Interviewer: The target is a PilZ domain-containing protein from Oceanospirillaceae: MTESFAITDLSEDSGSSNRRRDARRMAFWTVSFQDLSGKWSRAKTDNVSAGGLQIIADTSFPNGTKLFVRMPLIYREHKKQIEAIVEVRYAVASSVGFKTGLMFTRITDPDREFLRAYSEKEI

The starting nanobody, numbered sequentially along its chain, is: QVQLQESGGGLVQAGGSLKLSCTASGLTPNTNELGWFRQIARKKREFVASIKVSDGSTNYLDSVKGRFIISRDDAKNTLYLQMNSLKPEDTAVYYCAALLVLRVSRFELEYIYWGQGTQVTVSS

This is the structural model for those sequences.
């Protein structure tokens, strides 16, 4: 079974390193996500990194859940629609919903580079 | 959400037959394939048989070809496995499975839903 990983190698980026070492930056962007039933839902991020997102979700997702995410954004001169497959790493109840950690398992190199540059405050 | 429930397992003598059923609810148009797997203690789950939703084509584990027949009743949302000429090595927990495939943008998202399993025991 062949998957479209040719544009991103997340396993190499996380081989000997902890994903939590990627720089994280506050970002309050709208994200749409779709589960395997085809149902679309919305959330807001509260931080982003080259390796993933944290979102505030209305429901708890089991760890390991795979989702498609789409995040249209306008930031300064950048107009982008960031798209990725993510895996749920944690979901923690809070007063504002479930703080949900999402790790990118598939993302294009340009989209990952945008998030890296943003999260490292280069842009 | 997809829910799968197996029934029809039990104890049977070698050479006998059993028919397993799997009632499905919550299947979506992106359900690509339905199938049966089995698991013998301390081993990985093993593919047994499948049927494609789109065209009804079937596939079988070599060791069950000619003995097992997968079929489905769309009106009842029920998947069947007719098991004939059973052997002691067919003893396992049998699981119904549904493969969902969502293609969106340039990505493909896959997931397998599993039933709870039904025990089949074949005595010599």

Designer: Every structure and change in binding here is a computational prediction, with no measurement to confirm it.

Interviewer: The first design is p.Phe107Arg in CDR3, where the phenylalanine rests against target Phe68, Glu83, Ala84, Ile85 and Arg106. What happens?

Designer: The modelled interface deteriorates, and no reliable pose emerges. A charged side chain probably suits this largely nonpolar patch poorly.

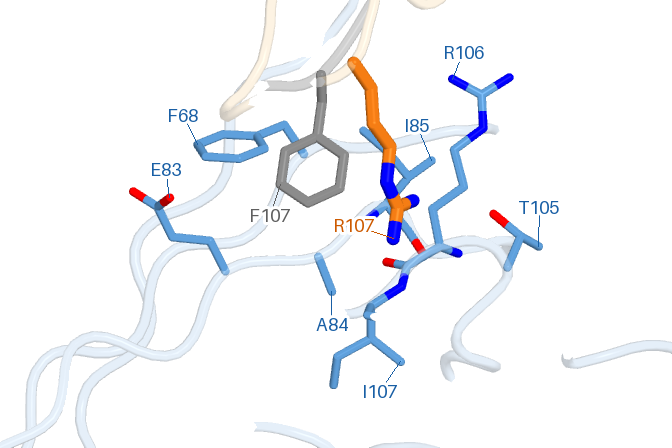
The p.Phe107Arg variant overlaid on the parent pose near target Phe68, Ile85 and Arg106, with the old side chain gray, the new one orange and target residues blue. The close-ups each come from a single predicted structure, whose polar contacts are dashed; the description keeps to bonds found in a majority of the models.

Interviewer: What about p.Leu109Pro? This CDR3 leucine touches target Leu36, Lys66, Leu67 and Ile85.

Designer: It underperforms the starting sequence in silico and cannot be placed with confidence. Proline has less reach and restricts the backbone, and either could matter.

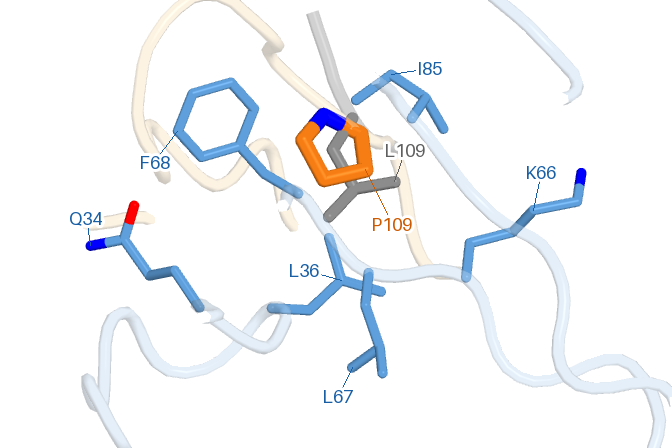
The p.Leu109Pro variant overlaid on the parent pose near target Leu36, Lys66 and Ile85.

Interviewer: And p.Phe107Asn, replacing the ring that meets target Phe68 and Ile85?

Designer: The modelled interface deteriorates, leaving the pose uncertain. A small polar amide presumably cannot replace a broad aromatic surface.

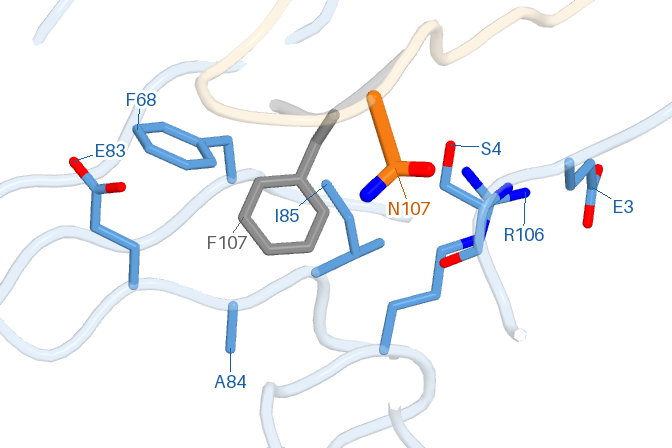
The p.Phe107Asn variant overlaid on the parent pose near target Phe68 and Ile85.

Interviewer: CDR3 Ser105 touches target Phe68 and hydrogen-bonds to target Glu83. How does p.Ser105His fare?

Designer: It underperforms in silico. Histidine may be too bulky here, though there is no trustworthy pose to support that.

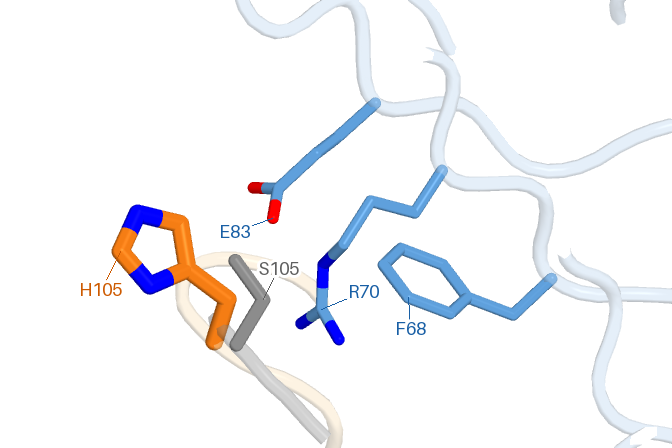
The p.Ser105His site with target Phe68, Arg70 and Glu83.

Interviewer: Next is p.Leu102Arg, at a CDR3 leucine lying against target Gln34.

Designer: The modelled interface improves greatly, and this becomes the parent sequence. Arginine hydrogen-bonds to target Gln34 and also touches Leu36 and Gly38. Binder Leu100, Phe107 and Leu109 gain contacts with target Leu36, Ile107 and Asp35, respectively. A long stem with a polar tip seems to suit this mixed surface.

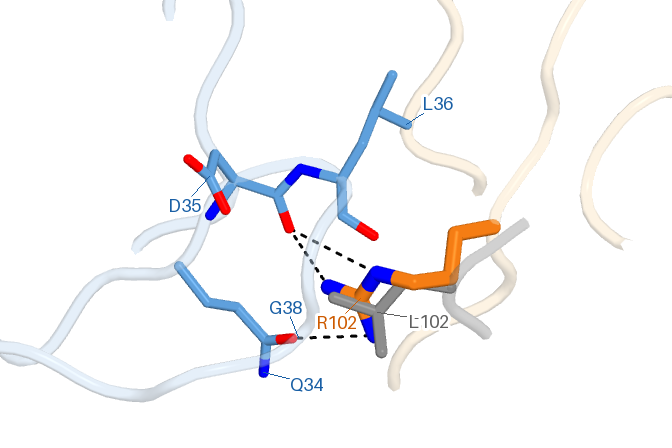
The p.Leu102Arg site with target Gln34, Leu36 and Gly38.

Interviewer: What does p.Ser105Pro do, given the serine's contacts with target Phe68 and Glu83?

Designer: The modelled interface holds about level, and the parent sequence stays. Proline still touches target Phe68 but loses the Glu83 hydrogen bond. Considering histidine too, compactness may matter more than that bond.

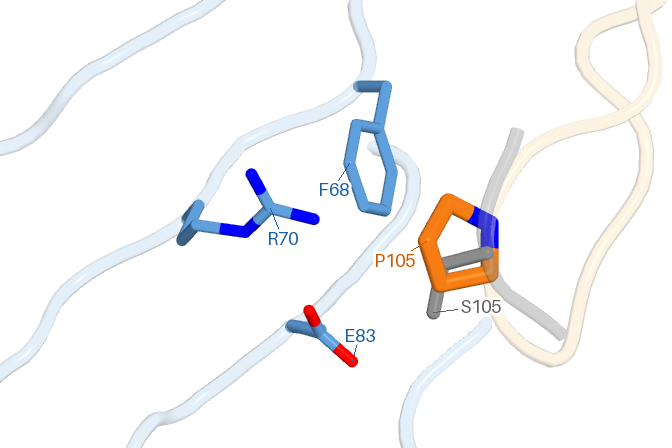
The p.Ser105Pro site with target Phe68, Arg70 and Glu83.

Interviewer: Binder Leu109 now touches target Asp35, Leu36, Lys66, Leu67 and Ile85. What about p.Leu109Val?

Designer: It underperforms in silico. Of those target residues, valine keeps only Lys66 and Ile85, so it is probably too short to span the site.

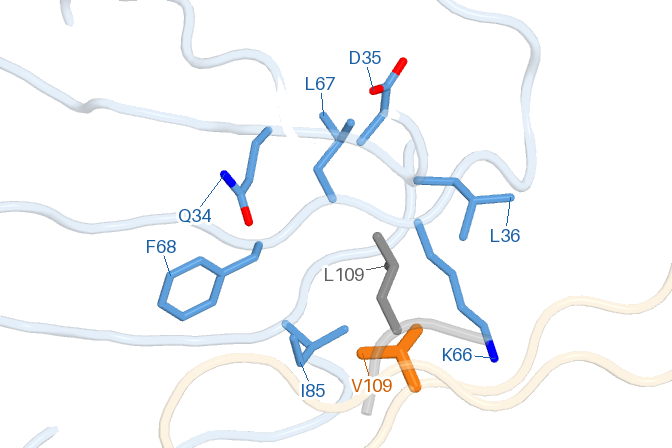
The p.Leu109Val site with target Leu36, Lys66 and Ile85.

Interviewer: And p.Leu109Pro, replacing that same leucine now that the binder carries Arg102?

Designer: The modelled interface deteriorates sharply. Proline reaches only target Ile85, and a new backbone hydrogen bond from binder Glu110 to target Lys66 apparently cannot offset the lost packing.

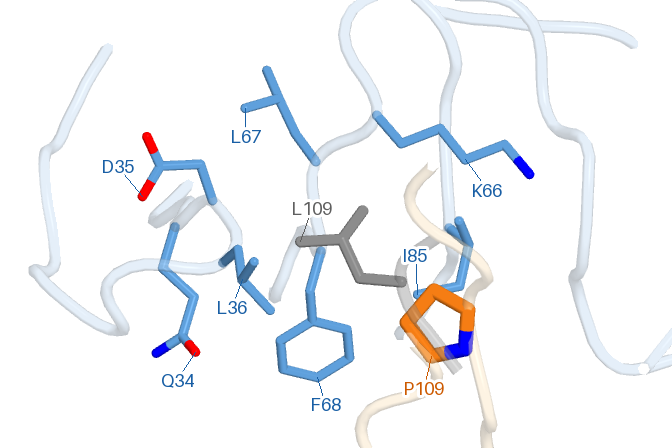
The p.Leu109Pro site with target Leu36, Lys66 and Ile85.

Interviewer: CDR3 Tyr111 leans on target Leu36. How does p.Tyr111Gln compare?

Designer: It outperforms the parent sequence in silico and is carried forward with Arg102. Glutamine keeps the contact and hydrogen-bonds to the backbone of target Gly64 and Lys66, which likely explains the gain. Meanwhile, binder Arg102 trades its bond to target Gln34 for one to the Ser37 backbone.

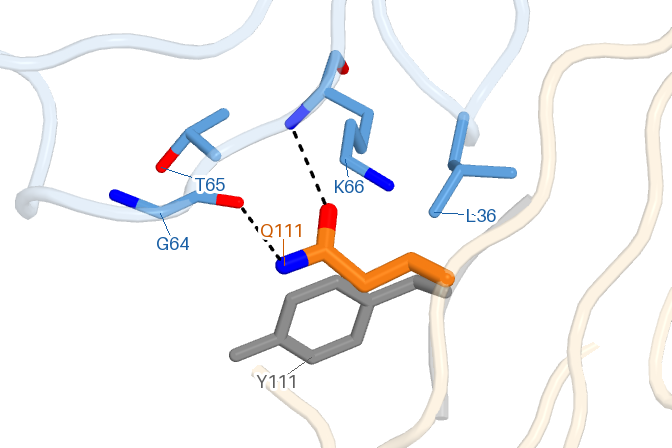
The p.Tyr111Gln site with target Leu36, Gly64 and Lys66.

Interviewer: What of p.Phe107Glu, where the ring lies against target Phe68, Glu83, Ala84, Ile85 and Arg106?

Designer: It underperforms by a wide margin in silico. Glutamate touches target Ile85 and forms a salt bridge with target Arg106, but the other contacts disappear. As with arginine and asparagine, losing aromatic packing seems costly.

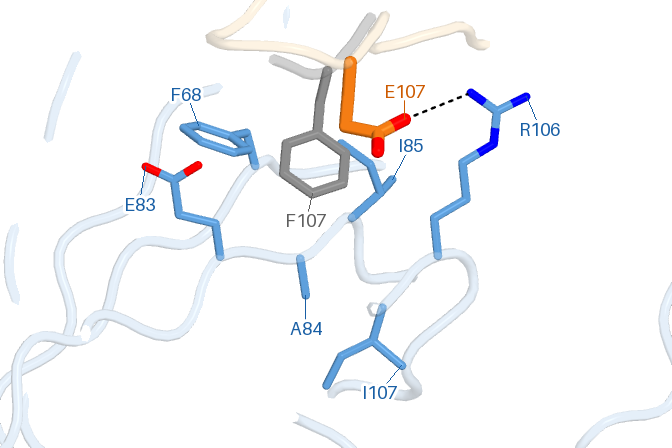
The p.Phe107Glu site with target Phe68, Ile85 and Arg106.

Interviewer: The binder's own Arg106, in CDR3, only grazes target Thr108. What follows from p.Arg106Lys?

Designer: The modelled interface is essentially unchanged, so arginine stays. Lysine brushes target Glu83 and Thr108, suggesting a peripheral position where either positive residue serves.

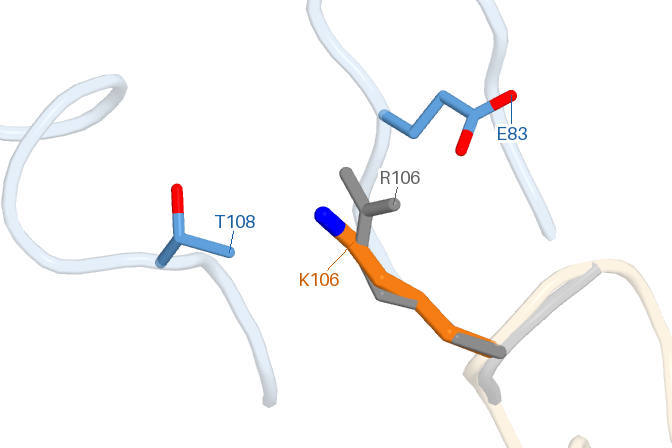
The p.Arg106Lys site with target Glu83 and Thr108.

Interviewer: In CDR1, Glu33 hydrogen-bonds to target Ser4 and touches Phe5. What about p.Glu33Leu?

Designer: It roughly matches the parent sequence in silico and is not kept. Leucine retains the contact with target Phe5, so the hydrogen bond appears dispensable.

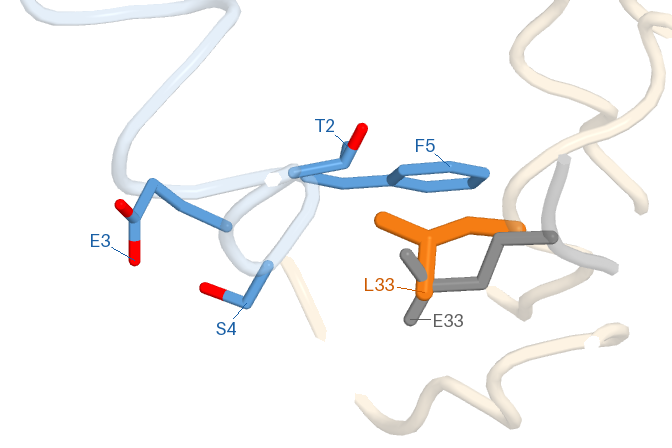
The p.Glu33Leu site with target Ser4 and Phe5.

Interviewer: Next is p.Leu109His, at the leucine spanning target Asp35, Leu36, Lys66, Leu67 and Ile85.

Designer: Performance in silico is about the same, and leucine remains. Histidine preserves those contacts and adds a hydrogen bond to the target Lys66 backbone, while binder Arg102 rearranges its bonds. Histidine probably fills the space comparably.

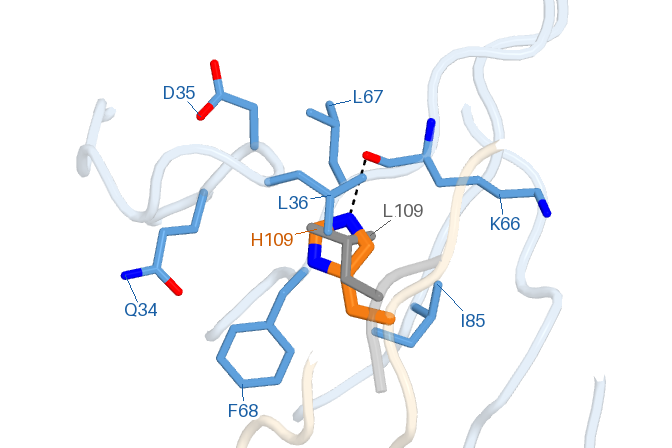
The p.Leu109His site with target Leu36, Lys66 and Ile85.

Interviewer: CDR3 Glu110 makes only glancing contact with target Lys66. How does p.Glu110Gly do?

Designer: The modelled interface improves, and glycine joins Arg102 and Gln111 in the parent sequence. It hardly meets the target itself, but binder Glu108 gains a hydrogen bond to the target Glu3 backbone, and binder Arg102 switches from target Ser37 back to Gln34. The benefit may be indirect, through loop flexibility or less negative charge near target Glu3.

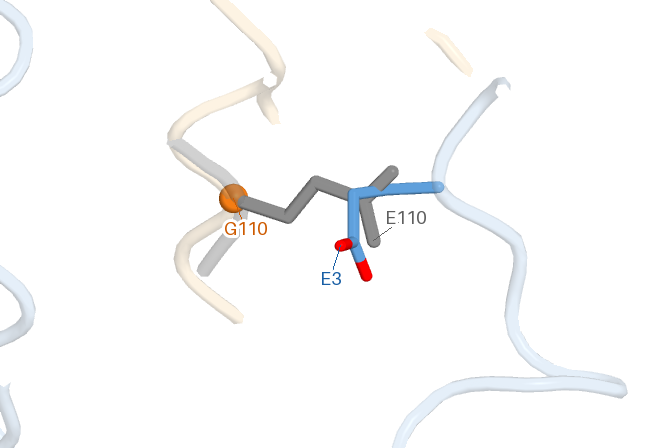
The p.Glu110Gly site with target Glu3.

Interviewer: Binder Arg102 now bonds to target Gln34 and touches Leu36. What does the reversion p.Arg102Leu show?

Designer: The modelled interface deteriorates severely. Leucine touches both residues, but its side chain cannot hydrogen-bond, and binder Glu108 loses its hold on target Thr2 and Glu3. Arginine may help position the wider loop.

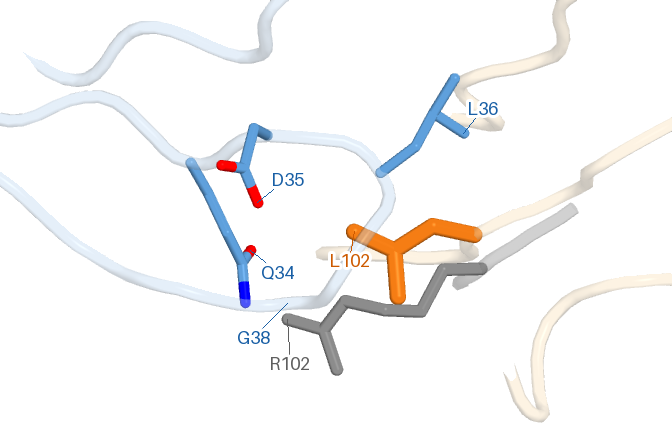
The p.Arg102Leu site with target Gln34 and Leu36.

Interviewer: And p.Arg102Ile, at that same arginine beside target Gln34 and Leu36?

Designer: It underperforms heavily in silico. Isoleucine keeps only target Leu36, again suggesting that nonpolar contact alone is insufficient here.

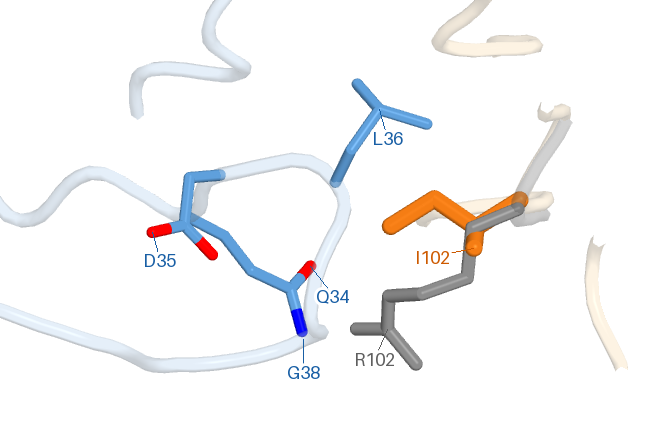
The p.Arg102Ile site with target Gln34 and Leu36.

Interviewer: What about p.Leu109Phe, where leucine sits among target Asp35, Leu36, Lys66, Leu67 and Ile85?

Designer: The modelled interface deteriorates. Phenylalanine keeps those neighbours and adds target Phe68, but binder Leu100 loses target Leu36, and binder Arg102 loses its bond to target Gln34. The larger ring may displace nearby parts of the loop.

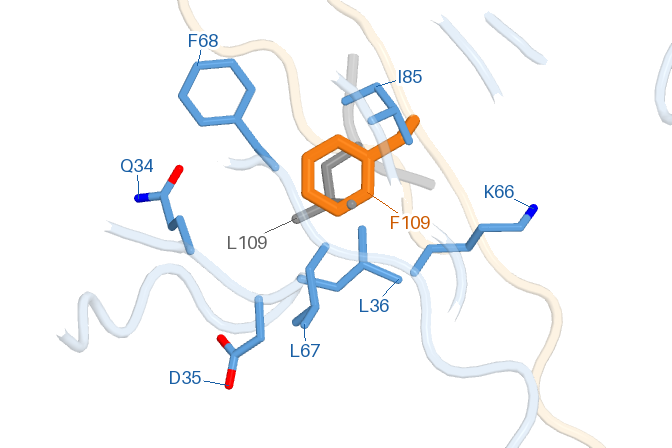
The p.Leu109Phe site with target Leu36, Phe68 and Ile85.

Interviewer: Binder Glu33 now rests on target Phe5 and hydrogen-bonds to its backbone. How does p.Glu33Arg fare?

Designer: It underperforms in silico. Arginine still touches target Phe5 without the bond, while binder Asn32 loses its bond to target Glu3 and binder Leu99 loses target Glu3 and Ser4. Since leucine is tolerated, arginine's length or positive charge is the likelier cause.

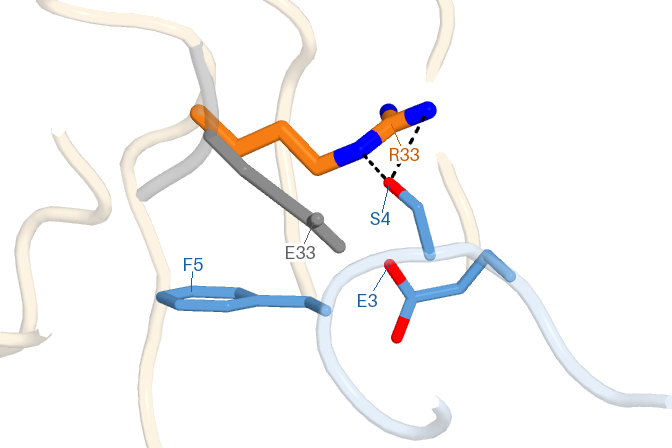
The p.Glu33Arg site with target Glu3, Ser4 and Phe5.

Interviewer: Which design is best overall?

Designer: It is p.Leu102Arg+p.Glu110Gly+p.Tyr111Gln, which far outperforms the start in silico, with moderate confidence in its predicted interface. Its sequence is: QVQLQESGGGLVQAGGSLKLSCTASGLTPNTNELGWFRQIARKKREFVASIKVSDGSTNYLDSVKGRFIISRDDAKNTLYLQMNSLKPEDTAVYYCAALLVRRVSRFELGQIYWGQGTQVTVSS

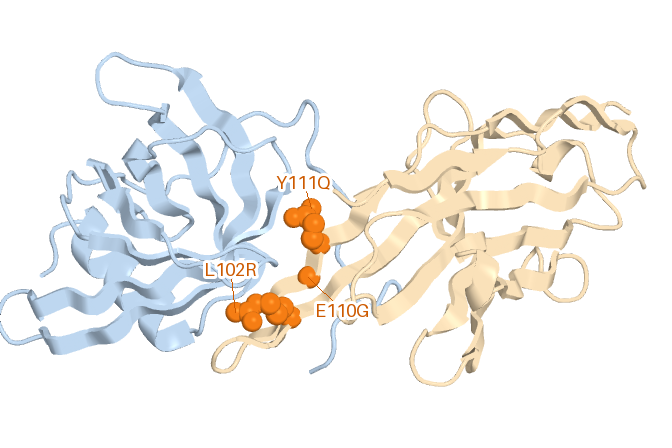
The final complex, with the target pale blue, the binder pale orange and the substituted side chains as orange spheres.

Interviewer: What does this target want from a binder?

Designer: The predictions favor an interface carried mainly by CDR3. They favor aromatic Phe107 against target Phe68 and Ile85, and a medium-sized residue at 109, leucine or histidine, between target Leu36 and Ile85. Around these, binder Arg102 supplies a hydrogen bond near target Gln34, binder Gln111 bonds to the backbone of target Gly64 and Lys66, and glycine is preferred to glutamate at 110. Binder position 105 seems best kept compact, while 33 accepts glutamate or leucine against target Phe5.

In the binder, the predictions disfavor polar or charged replacements at 107, leucine or isoleucine at 102, proline, valine or phenylalanine at 109, histidine at 105 and arginine at 33.